Binding a lysine- and arginine-rich face of a C-type lectin domain

The target, a C-type lectin domain-containing protein from Cyprinodontoidei fish, presents a patch crowded with lysines and arginines, mixed with acidic and neutral side chains. A binder must complement those charges while paying the cost of stripping water from them. The candidate here is a helical minibinder of 63 residues.

Target sequence: TFLECEPGWEKHGGNCYYFNTNKSSWTDSRRSCTDLGSDLVKIDSREEQMKLRGLMMNQTEKFWIGLTDSKEEGEWFWVNGSSLDESLSFWSEDQPGSKHGGNKTKDKDCVTMRKKRKDDLNNWFGRSCDETNRSICEKAA

Starting binder sequence: MSEEEELEEAIRDFEEYFEQLIEEGDEDVLDIVLDILASKYSDDIIDDVFDEQEDLIKEYLNQ

Modelled complex:
């Protein structure tokens, strides 16, 4: 009843976040989050993006987030069904896909976040949904 | 040059710069290497390089 997160979850802005240690596909990662009473993270603010990036320990880690264009190619939607707000997007340069390969864009229907450089918040990369990665789960505190 | 050949080149560049900067005692080695690679390679290639060099990076970060 108090605004605290379970052991192993990180608190920020009224939400709790879990950085999964297991690697799996986007779909399996989402299922793992929902099994924990949560879902893949949705980035709602620059402050949330900053916090989550700051919790990443090193550049070897990358994490699925709850963004995909699987339902309508080229249109990005969060797991709660809302569309991506371009003013609150943090794509790395030339992401989510190759400027020359529309086919490559279709193959990269899911999104990871990676730490990258110090103070670089533009760290989203389009990746194949079948790739196995760790993930970030989010639920209300 | 194919994406596979470009990736192999980028991996070799990463290793060369990484080793050099560590030997020189620089701080923020990974940030510096990322900046150098960003002048030559796309972010897709660089993302793949960091995946391929995971073990090397982990050893460095663990001191």
């Amino acid at each position: 009843t108090f605004l605290e997160c379970e052991p192993g979850w990180e608190k920020h802005g009224g939400n709790c976040y879990y950085f999964n240690t297991n690697k799996s596909s986007w779909t399996d990662s989402r299922r793992s989050c929902t099994d924990l009473g949560s879902d893949l993270v949705k980035i709602d603010s620059r402050e949330e993006q900053m916090k989550l990036r700051g919790l990443m320990m090193n550049q070897t880690e990358k994490f699925w987030i709850g963004l995909t264009d699987s339902k309508e190619e080229g249109e990005w939607f969060w797991v709660n069904g809302s569309s991506l707000d371009e003013s609150l997007s943090f794509w790395s340069e030339d992401q989510p896909g190759s400027k020359h390969g529309g086919n490559k864009t279709k193959d990269k229907d899911c999104v990871t976040m990676r730490k990258k450089r110090k103070d670089d918040l533009n760290n989203w990369f389009g990746r194949s949904c079948d790739e196995t990665n760790r993930s970030i789960c989010e639920k209300a505190a | 040059m194919s994406e596979e050949e470009e990736l192999e080149e980028a991996i070799r560049d990463f290793e060369e710069y990484f080793e050099q900067l560590i030997e020189e005692g620089d701080e923020d080695v990974l940030d510096i290497v990322l900046d150098i690679l960003a002048s030559k390679y796309s972010d897709d290639i660089i993302d793949d390089v960091f995946d391929e060099q995971e073990d090397l990076i982990k050893e460095y970060l663990n001191q």

Nothing here is measured in a laboratory: every structure and outcome is computed. Each trial places mutations in the binder and compares the result with the parent, the best design so far.

1. What is the verdict on glutamate in place of Asp51: tighter, looser or the same binding? Looser, by prediction. Asp51, on the binder's third helix, forms salt bridges with the target's Lys62, Arg114 and Arg127, close to its Glu131. The variant has no reliable pose. Glutamate keeps the charge, so its extra methylene probably misplaces the carboxylate.

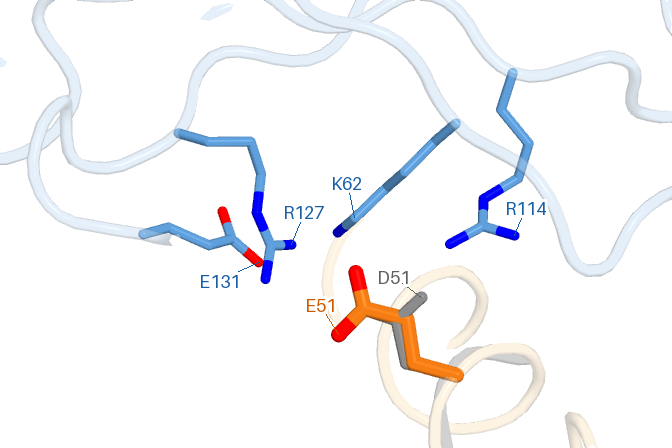
Glutamate (orange) in place of Asp51 (gray), overlaid on the parent's pose, with target Lys62, Arg114, Arg127 and Glu131 (blue). In every panel, a dashed line is a polar contact in that particular model; a bond that most other predictions lack is treated as absent in the text.

2. Would you expect lysine in place of Asp44 to help the binder engage the target? No, it should hinder engagement. Asp44, also on the third helix, hydrogen-bonds to the target's Gln95 and pairs with its Lys108. The variant cannot be placed with confidence, plausibly because a long cation now faces Lys108.

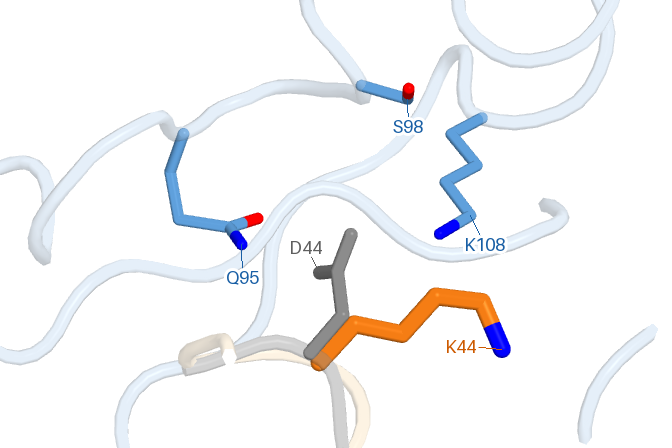
Lysine in place of Asp44, overlaid on the parent's pose, near target Gln95 and Lys108.

3. Is it a good idea to put glutamine in place of Asp35, histidine in place of Asp43, alanine in place of Asp47 and glutamate in place of Asp51? No, predicted binding drops. In the parent, Asp35 pairs with the target's Arg117, Asp43 with its Lys116, and Asp47 with the same basic trio as Asp51. No dependable pose emerges. Glu51 is harmful alone, so the other mutations cannot be judged.

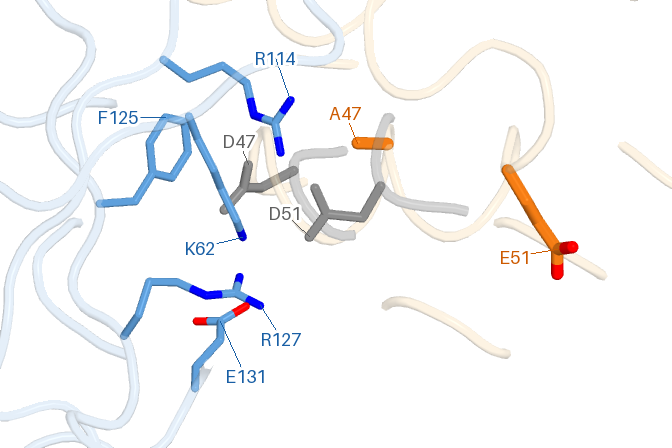
Glutamate in place of Asp51 and alanine in place of Asp47, overlaid on the parent's pose, near target Lys62, Arg114, Phe125 and Arg127.

4. Assume aspartate in place of Glu3, alanine in place of Asp44, leucine in place of Ile57 and methionine in place of Leu61. Is binding predicted to drop? Yes, it is. Glu3 only grazes the target's Lys104, while Ile57 and Leu61 rest on its Thr60 and Asn58. Alanine cannot make Asp44's polar contacts, but with four mutations and an uncertain pose, the cause stays open.

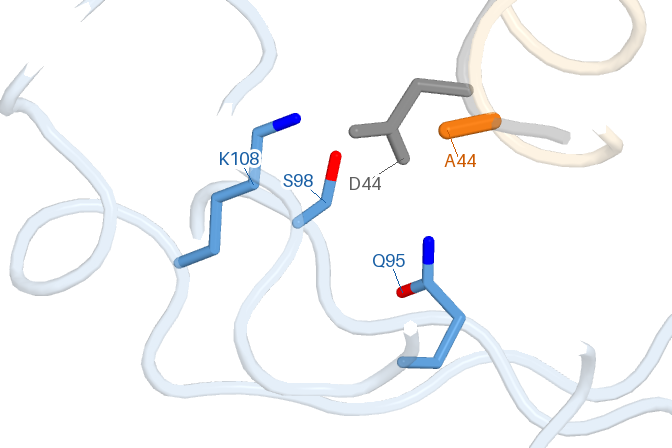
Alanine in place of Asp44, near target Gln95, Ser98 and Lys108.

5. With serine in place of Asp44, does the binder hold on any differently? Yes, it is predicted to hold better, and this becomes the parent. Serine keeps the hydrogen bond to the target's Gln95 and gives up the salt bridge to Lys108. A small hydroxyl may serve here at a lower cost in shed water. Elsewhere, binder Asp43 gains contact with target Phe125, while binder Glu54 and Lys58 slip off target Thr60.

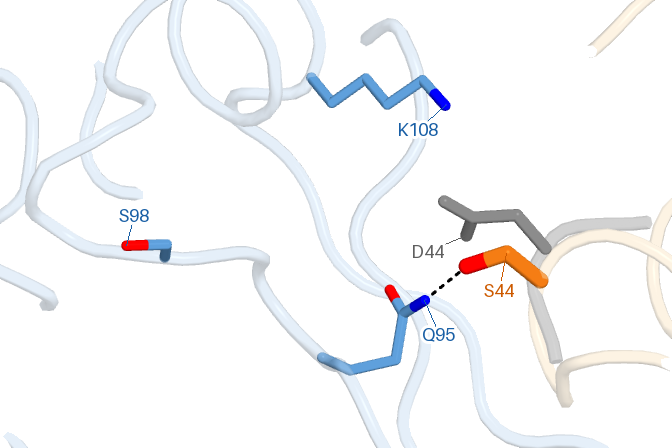
Serine in place of Asp44, near target Gln95, Ser98 and Lys108.

6. Is binding lost with histidine in place of Asp47? Yes, predicted binding declines steeply. Asp47, on the third helix, bridges the target's Arg114 and Arg127 and lies against its Phe125. The variant finds no convincing pose, likely because a bulkier, mostly neutral ring cannot stand in for a compact carboxylate.

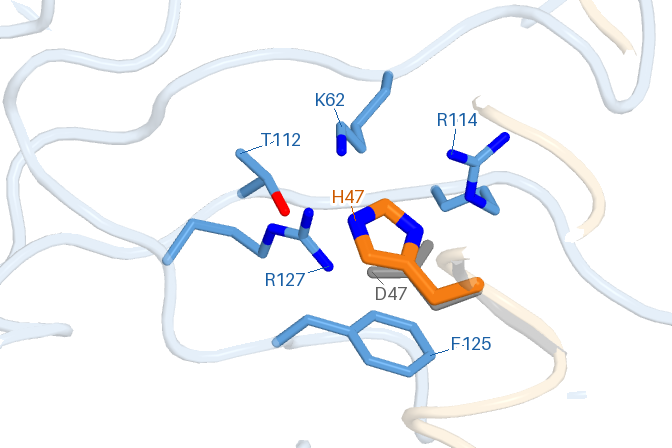
Histidine in place of Asp47, overlaid on the parent's pose, near target Arg114, Phe125 and Arg127.

7. Does methionine in place of Leu61 make binding tighter, looser or the same? Looser, in the model. Both side chains touch the target's Asn58 from the end of the third helix, so the contacts do not explain the loss.

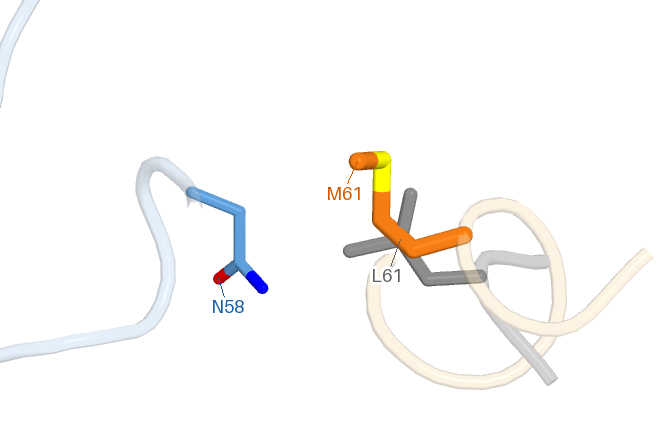
Methionine in place of Leu61, beside target Asn58.

8. Would you expect tryptophan in place of Leu34 to help engagement? Yes, it should help greatly, and this becomes the parent. Leu34, on the second helix, lies against the target's Lys116 and Arg117. Tryptophan keeps both and also reaches Arg114 and Phe125. The broad indole probably fills the space better, and such rings suit both cationic and aromatic neighbors. Binder Asp28 also gains a salt bridge to target Lys118.

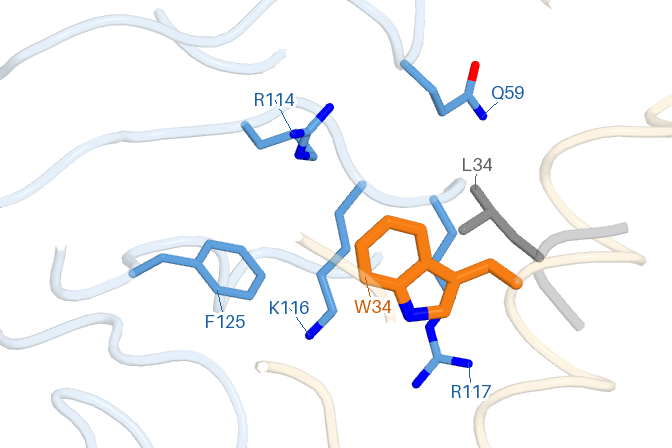
Tryptophan in place of Leu34, near target Arg114, Lys116, Arg117 and Phe125.

9. Is tyrosine in place of Phe50 a good or bad idea for binding? A bad one, with a large predicted drop. Phe50, on the third helix, rests against the target's Gln59, whereas the variant's position is uncertain. The added hydroxyl may lack room or a hydrogen-bonding partner.

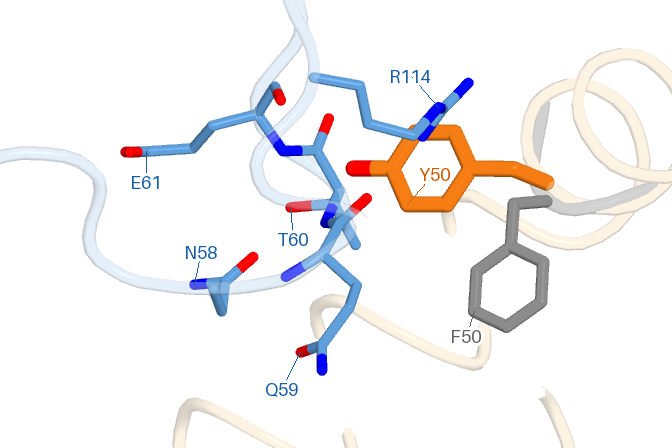
Tyrosine in place of Phe50, overlaid on the parent's pose, near target Asn58, Gln59 and Thr60.

10. Assume aspartate in place of Glu3, histidine in place of Phe50, tyrosine in place of Asp51 and glutamine in place of Glu54. Is binding predicted to drop? Yes, sharply, and no trustworthy pose remains. The mutations remove the charges that pair Asp51 with the target's basic trio and Glu54 with its Lys23, and alter the ring beside its Gln59. Their separate effects are unknown.

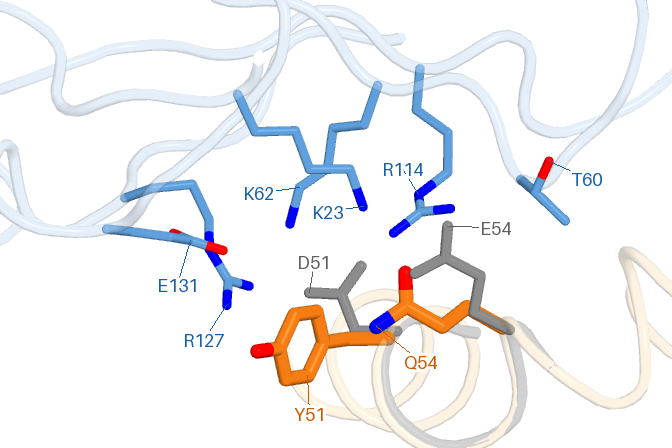
Tyrosine in place of Asp51 and glutamine in place of Glu54, overlaid on the parent's pose, near target Lys23, Lys62, Arg114 and Arg127.

11. With leucine in place of Val33, does the binder hold on any differently? Not really, by prediction, so the parent stays. Neither side chain makes lasting contact with the target from this second-helix position.

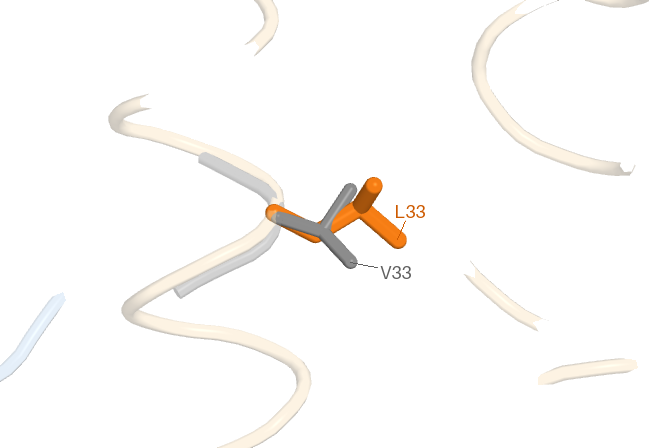
Leucine in place of Val33, with no target residue close enough to draw.

12. Is binding lost with leucine in place of Ile36? No, it is predicted to be preserved, though the mutation is not kept. This exchanges similar hydrophobic residues on the second helix, and neither engages the target steadily.

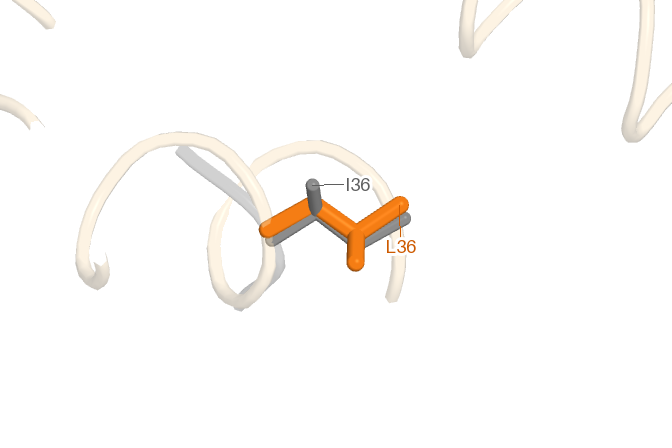
Leucine in place of Ile36, with no target residue near enough to show.

13. What is the verdict on asparagine in place of Asp51: tighter, looser or the same? Much looser, the model says. Asparagine hydrogen-bonds to the target's Lys62 and Arg114, but all three salt bridges disappear, as does binder Asp28's link to target Lys118. Since asparagine keeps the size and glutamate kept the charge, the position appears to need both.

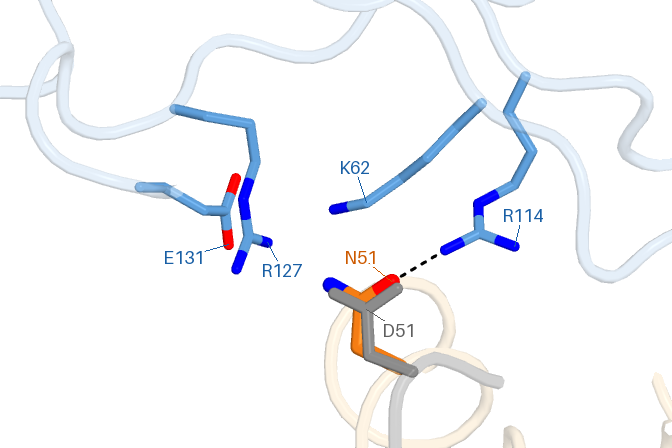
Asparagine in place of Asp51, near target Lys62, Arg114, Arg127 and Glu131.

14. Would you expect alanine in place of Glu3 to help engagement? No, predicted engagement seems unaffected, and the parent stays. This first-helix position has no persistent target contact before or after, so its charge probably contributes little.

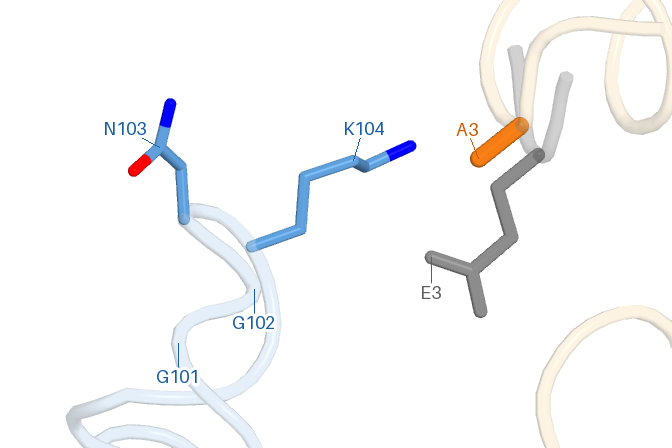
Alanine in place of Glu3, near target Asn103 and Lys104.

15. Is glutamate in place of Asp47 a good or bad idea? A bad one, as computed binding falls heavily. Asp47 fits against the target's Arg114, Arg127 and Phe125, and the variant yields no credible pose. The charge is unchanged, which suggests that the longer side chain does not fit.

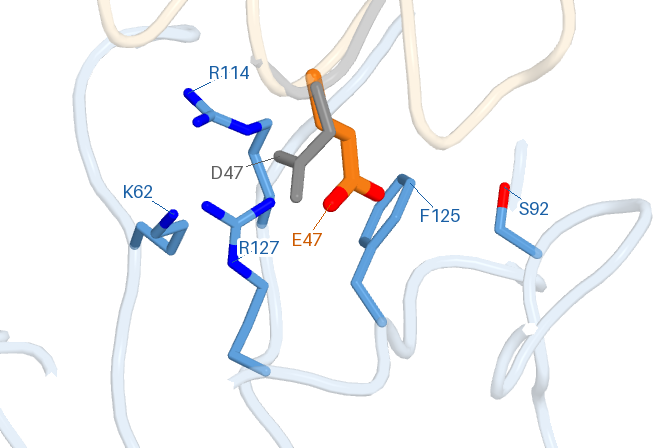
Glutamate in place of Asp47, overlaid on the parent's pose, near target Arg114, Phe125 and Arg127.

16. Assume glutamate in place of Asp26, serine in place of Asp35, histidine in place of Asp43 and leucine in place of Lys58. Is binding predicted to drop? No, it is predicted to rise, and all four enter the parent. Loop position 26 has no steady target contact either way. Ser35 hydrogen-bonds to the target's Arg117, replacing a salt bridge. His43 still touches target Glu93 without the like-charge pairing, but loses the links to Ser92, Asp94 and Lys116. Leu58 stays on target Thr60 and removes a positive charge near its Lys23. Relieved repulsion may explain the gain, though no single mutation can be credited.

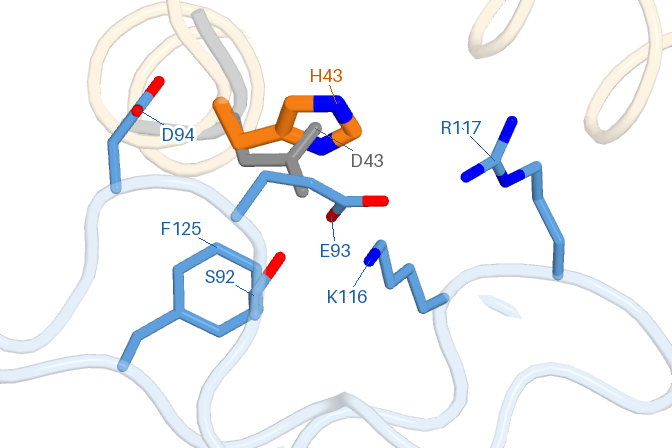
Histidine in place of Asp43, near target Ser92, Glu93, Asp94 and Lys116.

17. With aspartate in place of Ser35, tyrosine in place of Asp51, valine in place of Glu54 and valine in place of Ile57, does the binder hold on differently? Yes, its predicted hold is far weaker, with no settled pose. An acid returns beside the target's Arg117, but the acids facing its basic trio and Lys23 are gone, and a side chain on its Thr60 shrinks. Earlier trials make the loss of Asp51 a likely contributor.

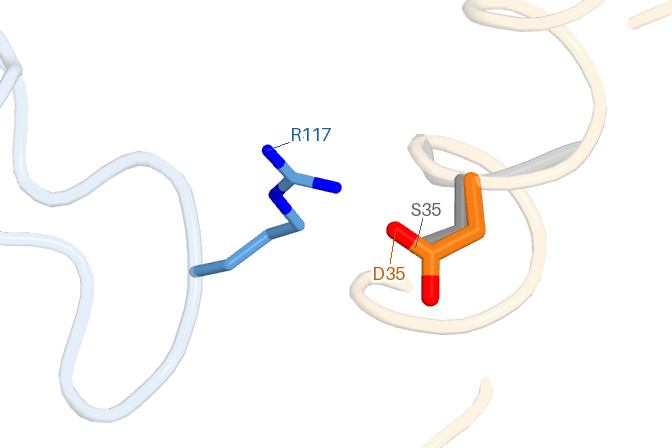
Aspartate in place of Ser35, overlaid on the parent's pose, beside target Arg117.

18. Is binding lost with glutamine in place of Asp47? Yes, predicted binding declines severely, and the pose is unresolved. Glutamine is longer than aspartate and cannot form salt bridges with the target's Arg114 and Arg127. Together with histidine and glutamate, it points to a need for a short acid.

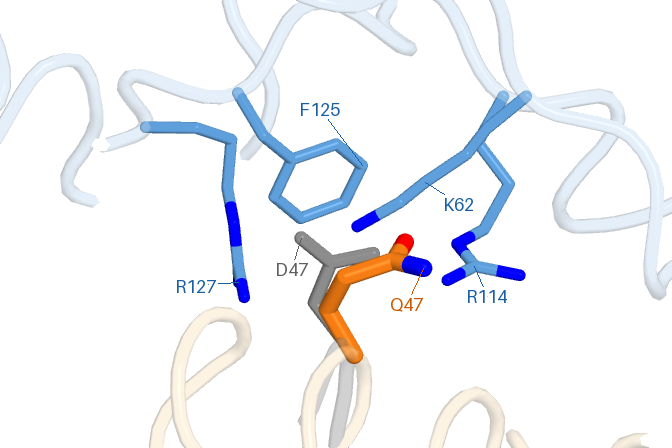
Glutamine in place of Asp47, overlaid on the parent's pose, near target Arg114, Phe125 and Arg127.

The best design overall comes from trial 16 and carries Glu26, Trp34, Ser35, His43, Ser44 and Leu58. It has a confidently modelled interface and is predicted to bind far better than the starting design.

Final binder sequence: MSEEEELEEAIRDFEEYFEQLIEEGEEDVLDIVWSILASKYSHSIIDDVFDEQEDLILEYLNQ

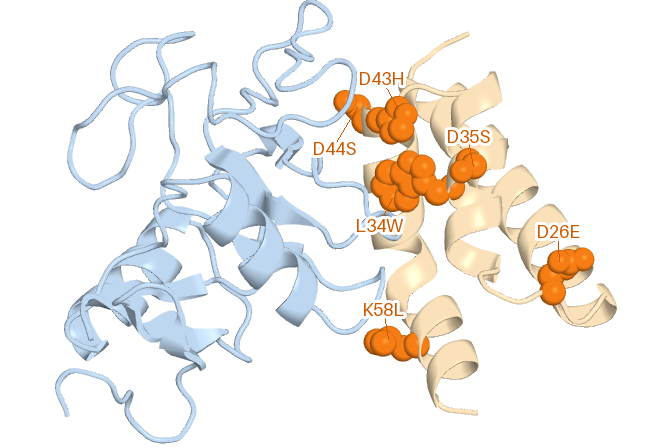
The final complex, with the target pale blue, the binder pale orange and side chains that differ from the start as orange spheres.

The predictions favor aspartates at binder positions 47 and 51, facing the target's cluster of Lys62, Arg114 and Arg127, with Asp48 also pairing with Arg127. At position 34 they favor a large aromatic spanning the target's Arg114, Lys116, Arg117 and Phe125.

Around this core, not every salt bridge seems necessary. Serine is preferred at binder position 44, and Ser35, His43 and Leu58 are supported only as a group with Glu26. Binder Glu54, Ile57, Leu58 and Leu61 line the target's Thr60 and Asn58, while positions 3, 33 and 36 tolerate the single mutations tried.

The predictions argue against lengthening or neutralizing the two central aspartates, and against lysine at 44, methionine at 61 or tyrosine at 50, even though Phe50 shows no steady target contact in the final model.